Side-chain changes in a minibinder against PdtaR

The target was the putative transcriptional regulatory protein PdtaR from Alphaproteobacteria.

Target sequence: MRVLIVEDEVFIAMDLEVQLIDMGQQVTGIAVSKATALEMARADRPDLALVDLRLSGPSSGIEAAAIMRVELGIPIVLVSGSLHELTDDDLAEIAPIALLGKPYSPTNLAAVLAKAEGDLGK

Starting minibinder: SLPFERLARRIEGMPGVTHREALLMAKAALEEQMAIFERRAGGMSEEEQREYRQRLEDDFLELLSIIRKLNRRRRAAQ

In silico complex, binder last:
């Protein structure tokens, strides 16, 4: 799959890129803001976006995910250090394929990618 | 940033370096630059520290973009 990373902590984003490559995925880019994520997704549409809930503001990750999901039809994995901060309304709007808690293990990331590949293959 | 620009040129001149290896070289370079920043931070205002960190991170993201483009070109040539 071609994966967009939306994460504003550069070491976390870098480590995630390495893990995705080790799992045979391609990374289309790393976006550190909502605006950059949407620009990149429109310019080079990914198969999947891994979106951190906390970008340059508490709601901007959610907003980026919603637009990519609803307007661009891009499947979303939501990434968070605090999954309890997600509301039922956020989950209903975004309909993420999976939730990935930080810190995530290689096993958790691999399971999420396998689910996403299964969904896209159908 | 001169250290990341030098690293990009070095990786470009090393056709045997894999994408994963180039990313790890970039990570090590960022770790070194962050350590330098931390040693100099005591002589900076909070605004100067924020601007320095932001510039460093922007330059690092540009380095990663260059590495991804290089990898794409090298795969296309295979």
């Amino acid at each position: 799959m071609r994966v967009l990373i939306v994460e504003d902590e550069v070491f976390i984003a870098m480590d995630l890129e390495v893990q995705l490559i080790d799992m045979g995925q391609q990374v289309t880019g790393i976006a550190v803001s909502k605006a950059t994520a949407l620009e990149m997704a429109r310019a080079d549409r990914p198969d999947l976006a891994l979106v951190d809930l906390r970008l340059s503001g508490p709601s901007s990750g959610i907003e980026a995910a919603a637009i990519m999901r609803v307007e661009l039809g891009i499947p979303i994995v939501l990434v968070s250090g605090s999954l309890h901060e997600l509301t039922d309304d956020d989950l209903a709007e975004i309909a993420p394929i999976a939730l990935l808690g930080k810190p995530y293990s290689p096993t958790n990331l691999a399971a999420v990618l396998a689910k996403a590949e299964g969904d896209l293959g159908k | 940033s001169l250290p990341f620009e030098r690293l990009a040129r070095r990786i470009e001149g090393m056709p045997g370096v894999t994408h994963r290896e180039a990313l790890l070289m970039a990570k090590a370079a960022l770790e070194e630059q962050m350590a330098i920043f931390e040693r100099r931070a005591g002589g900076m205002s909070e605004e100067e520290q924020r601007e320095y960190r932001q510039r460093l991170e922007d330059d690092f993201l540009e380095l990663l973009s260059i590495i991804r483009k290089l990898n794409r070109r090298r795969r296309a040539a295979q």

All structures and binding outcomes described here came from computation, and none was measured.

The first step was L23E, which was predicted to destabilize the complex severely. L23, on the binder's second helix, had rested against target M14, E17 and V18, and with glutamate no reliable binding pose emerged. A negative charge was probably a poor match for nonpolar side chains next to the target's own acidic E17. The starting sequence remained the working design.

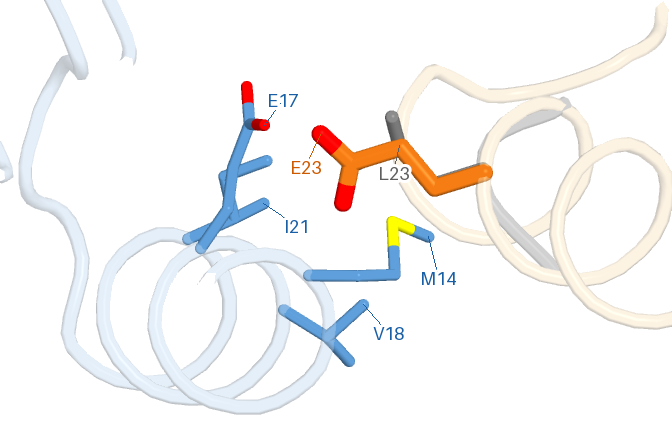
L23E laid onto the earlier pose beside target M14, E17, V18 and I21, with the old side chain gray, the new one orange and target residues blue. Throughout, dashed lines are the polar contacts of just the one model drawn; the text follows the consensus of the predictions, so the two can differ.

L30F, on the same helix, had a positive predicted effect. Leucine had touched only target F11, whereas phenylalanine also reached V10, suggesting that the ring covered this hydrophobic patch better. Farther away, binder R72 gained hydrogen bonds to the backbone of target V27 and T28 and a salt bridge to D44, which may have contributed. Binder L23 lost contact with target M14, as did binder M34 with target F11. L30F entered the working design.

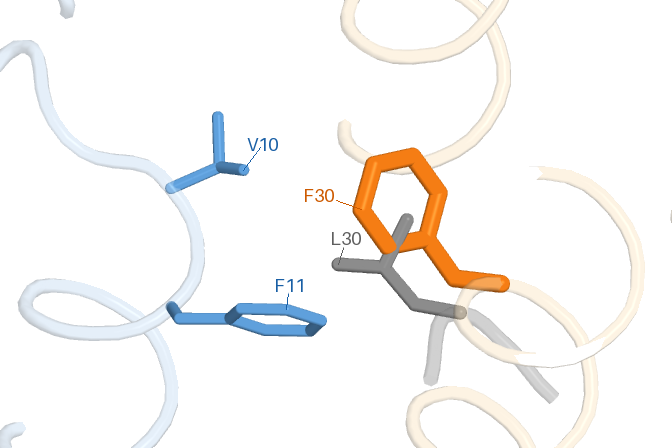
L30F with target V10 and F11.

The next step, L23F/R75F, was expected to hurt. F23 added target M14 and I21 to the leucine's contacts with E17 and V18, while F75, on the third helix, lost the arginine's marginal contact with target Q26. Neighboring contacts shifted in both directions, and the losses included the salt bridge from binder K27 to target D15. The ring at 23 may have disturbed the fit, but either change could have been responsible, and neither was kept.

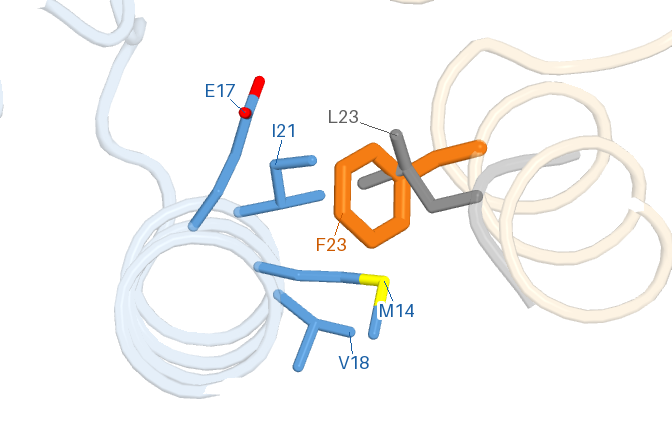
L23F with target M14, E17, V18 and I21.

For I11L/E31M, the predicted effect was neutral. Binder position 11, on the first helix, had no persistent target contact with either side chain. On the second helix, M31 lay against target F11 just as the glutamate had. The working design stayed as it was.

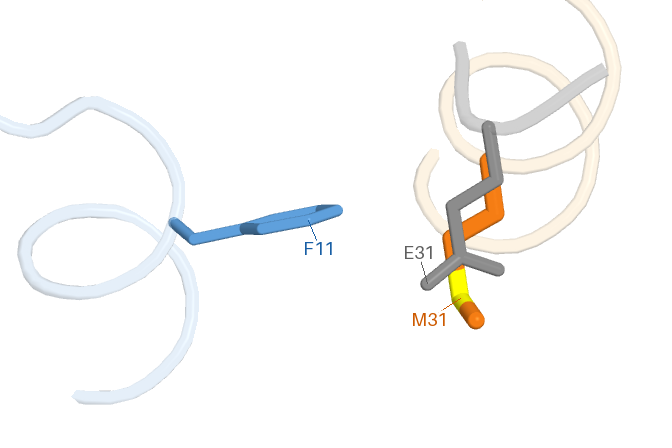
E31M with target F11.

R40M was also predicted to be neutral and was not adopted. Neither arginine nor methionine at this second-helix position engaged the target consistently, so removing the charge apparently mattered little.

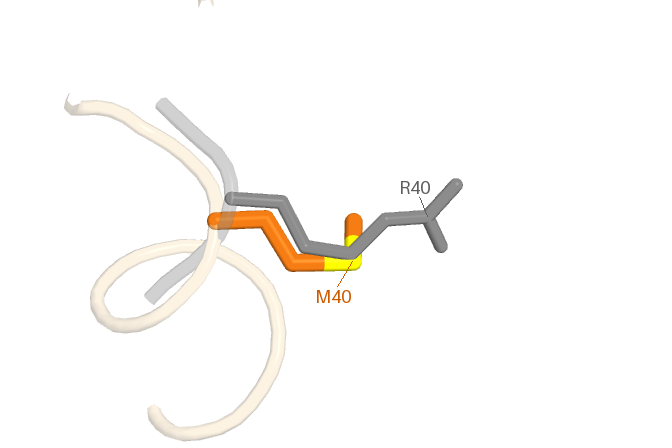
R40M, with no target residue near enough to be drawn.

E31M on its own was expected to make no real difference. Contact with target F11 persisted, and a more hydrophobic partner for that ring brought no evident advantage. The binder retained E31.

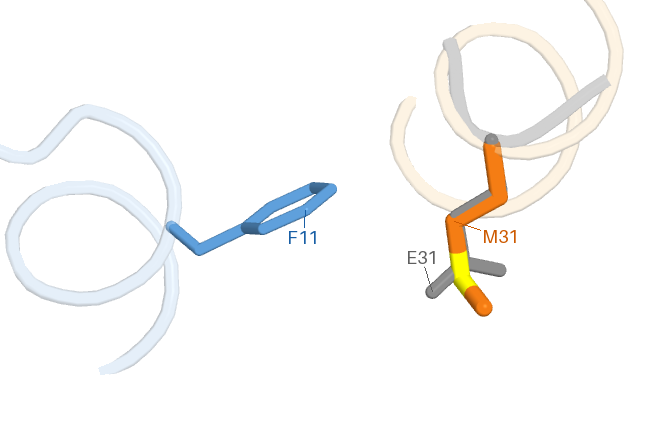
E31M beside target F11.

F60V/L61M, on the third helix, was predicted to stabilize the complex. Binder F60 had touched target V10 and M14, and the smaller valine kept only M14. M61 met the same target residues as the leucine before it: V10, I30 and V32. Binder R72 lost its hydrogen bond to the backbone of target V27. These contacts did not explain the gain. Less bulk beside a flexible methionine may have let the helix settle more comfortably, but the two contributions could not be separated. Both changes joined L30F in the working design.

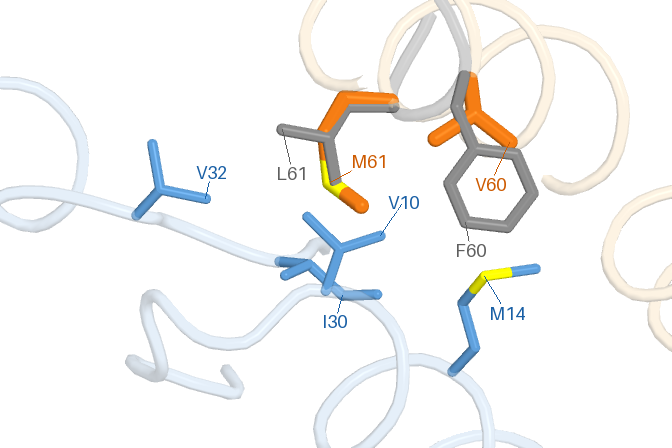
F60V and L61M with target V10, M14, I30 and V32.

Reversing a charge with E31R had a neutral predicted effect, and the change was left out. Arginine touched target F11, as glutamate and methionine had. All three have methylene groups that can lie against a ring, which may be why the end of the side chain mattered so little.

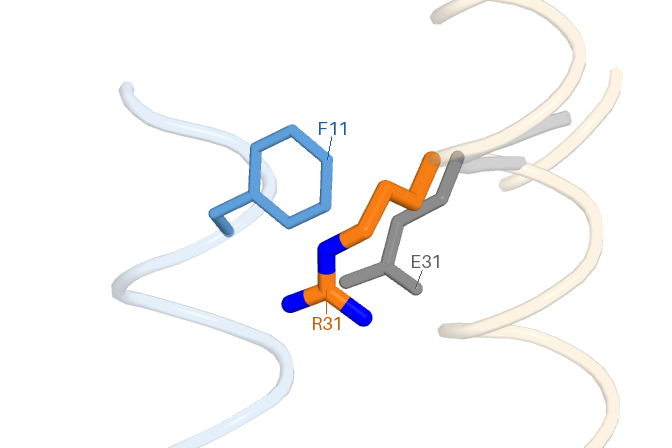
E31R with target F11.

R75W was predicted to be deleterious. The arginine had only grazed target Q26, tryptophan found no lasting partner, and binder M61 lost contact with target V32. The bulky ring may have shifted the third helix, although the contacts left the cause uncertain. R75 stayed.

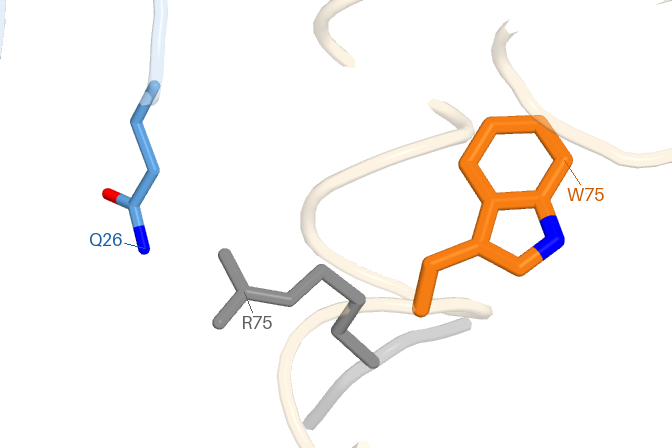
R75W with target Q26.

The predicted effect of L24M/V60W was strongly negative. Binder L24 had brushed target V18 and binder V60 had rested on target M14, but the variant could not be placed on the target with confidence. Tryptophan may have been too large for a site that accepted valine and phenylalanine, though a role for L24M could not be excluded. Both were discarded.

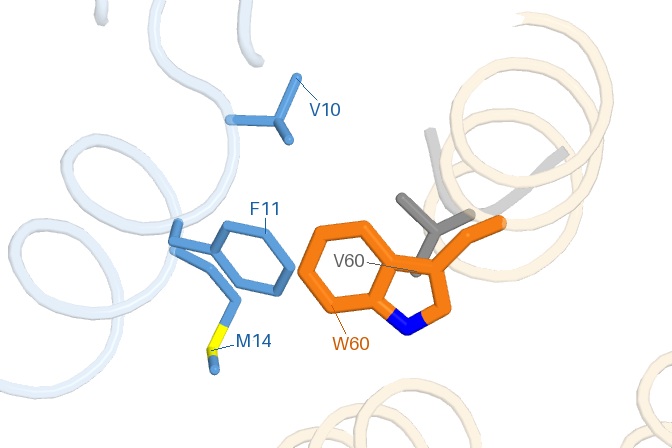
V60W with target V10, F11 and M14.

H19F/L24Y, on the second helix, was expected to hurt badly. F19 preserved the histidine's contact with target I21, and Y24 pressed more fully on target V18 than leucine had. However, binder R20, K27 and R68 lost their contacts with target V18, F11 and V27, respectively. The added bulk may have displaced the binder, but the penalty could not be assigned to either change alone. The working design was unaltered.

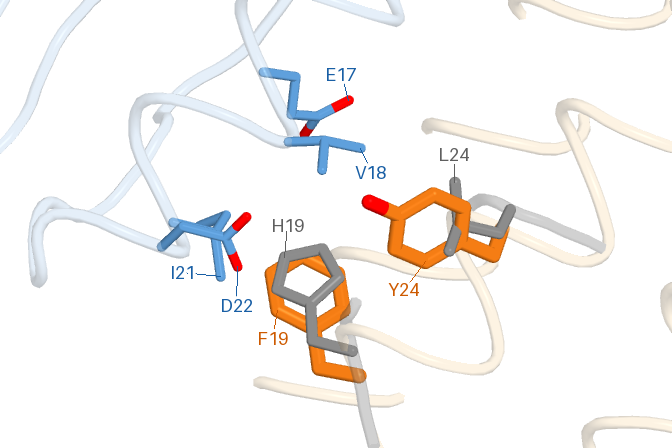
H19F and L24Y with target E17, V18, I21 and D22.

With L2R, predicted binding stayed about the same. This first-helix position made no sustained target contact before or after, and binder M61 lost its contact with target V32 at no evident cost. The change was not carried forward.

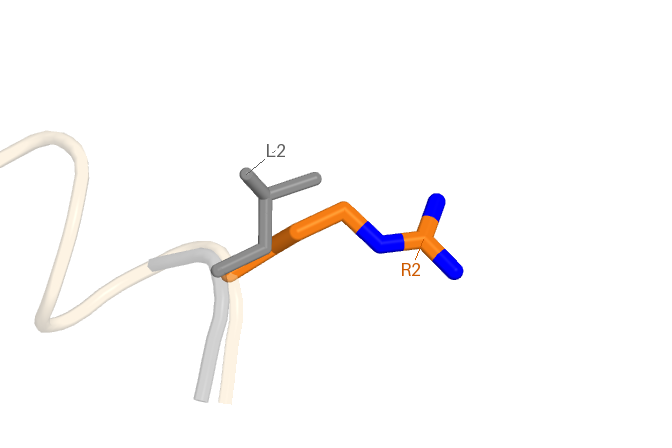
L2R, with no target residue within drawing range.

R75K was predicted to be neutral and was likewise set aside. Lysine gave up the faint contact with target Q26, so that contact seemed dispensable. Since both variants with an aromatic residue here had fared worse, a flexible, charged side chain appeared to suit this peripheral site.

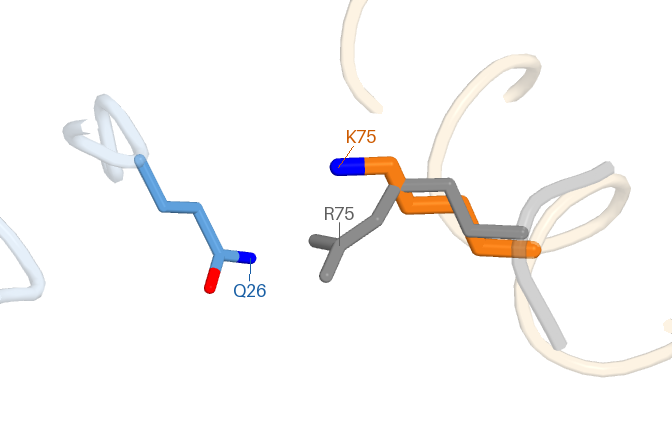
R75K with target Q26.

The step to L23K was predicted to be highly deleterious. Leucine's packing against target E17 and V18 gave way to a model with no dependable pose. Lysine might in principle have paired with E17, but the failure of both charges pointed to the cost of burying a charged group here. L23 was retained.

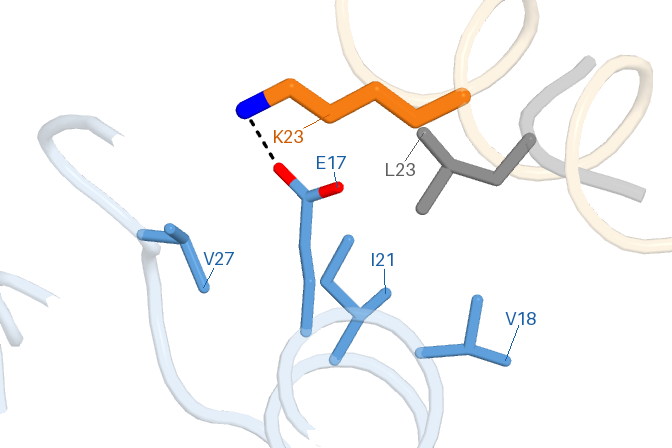
L23K with target E17, V18, I21 and V27.

L64K, too, was predicted to destabilize the complex greatly. L64 had projected from the third helix onto target M14, and lysine left the binding arrangement unresolved. Its amino group would probably have had to shed water in a largely nonpolar space. The change was rejected.

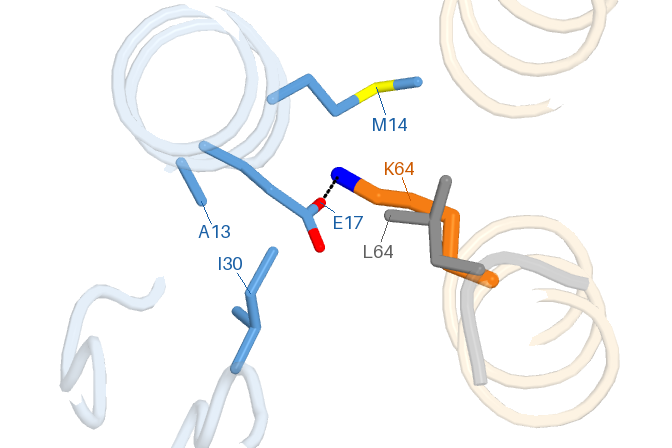
L64K with target A13, M14, E17 and I30.

At the same position, L64F was expected neither to help nor to hurt. Phenylalanine kept target M14 and added E17. Binder L24 closed on target V18, and binder F30 and M61 reached target M14, while binder K27 lost target F11 and binder M61 lost target V32. The site evidently tolerated a larger hydrophobic group, but the rearrangement gave no net gain, and L64 stayed.

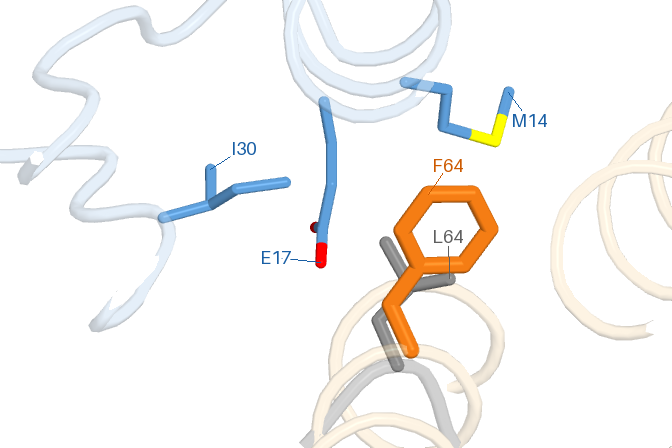
L64F with target M14, E17 and I30.

The best design overall carried L30F/F60V/L61M. It was predicted to bind far better than the starting sequence, and its interface was modelled with confidence.

Final minibinder: SLPFERLARRIEGMPGVTHREALLMAKAAFEEQMAIFERRAGGMSEEEQREYRQRLEDDVMELLSIIRKLNRRRRAAQ

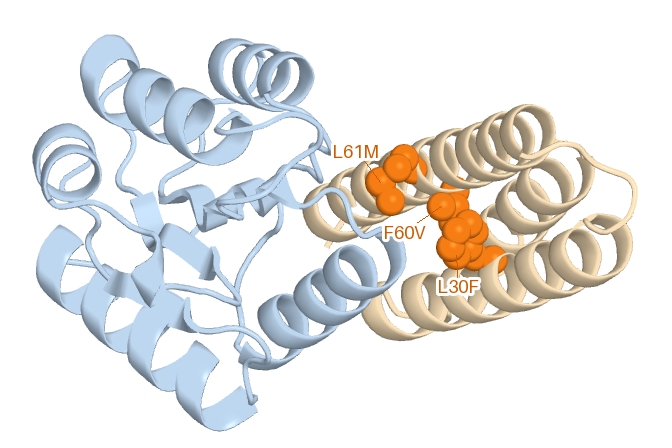
The final complex, with the target pale blue, the binder pale orange and the side chains that differ from the start as orange spheres.

The predictions favored a binder whose second and third helices covered the target's V10, F11, M14 and V18, along with loop residues I30 and V32, with well-fitted hydrophobic side chains. That meant leucine at binder position 23, phenylalanine at 30, valine and methionine together at 60 and 61, and leucine or phenylalanine at 64. Around this core, binder R20, K27 and R68 formed salt bridges with target D22, D15 and E17, respectively, while binder H19 and E57 touched target I21 and V10. None of these five was changed alone, so their individual worth remained unknown. Binder position 31 accepted acidic, basic and nonpolar side chains, and the changes at 2, 11 and 40 made little difference.

The predictions weighed most clearly against charge at binder positions 23 and 64, and also against tryptophan at 75. Phenylalanine at 19 or 23, tyrosine at 24 and tryptophan at 60 warranted caution, although each was seen only alongside another change. Larger side chains and additional contacts did not reliably improve predicted binding, which appeared to depend more on how well the two helices fitted the surface together.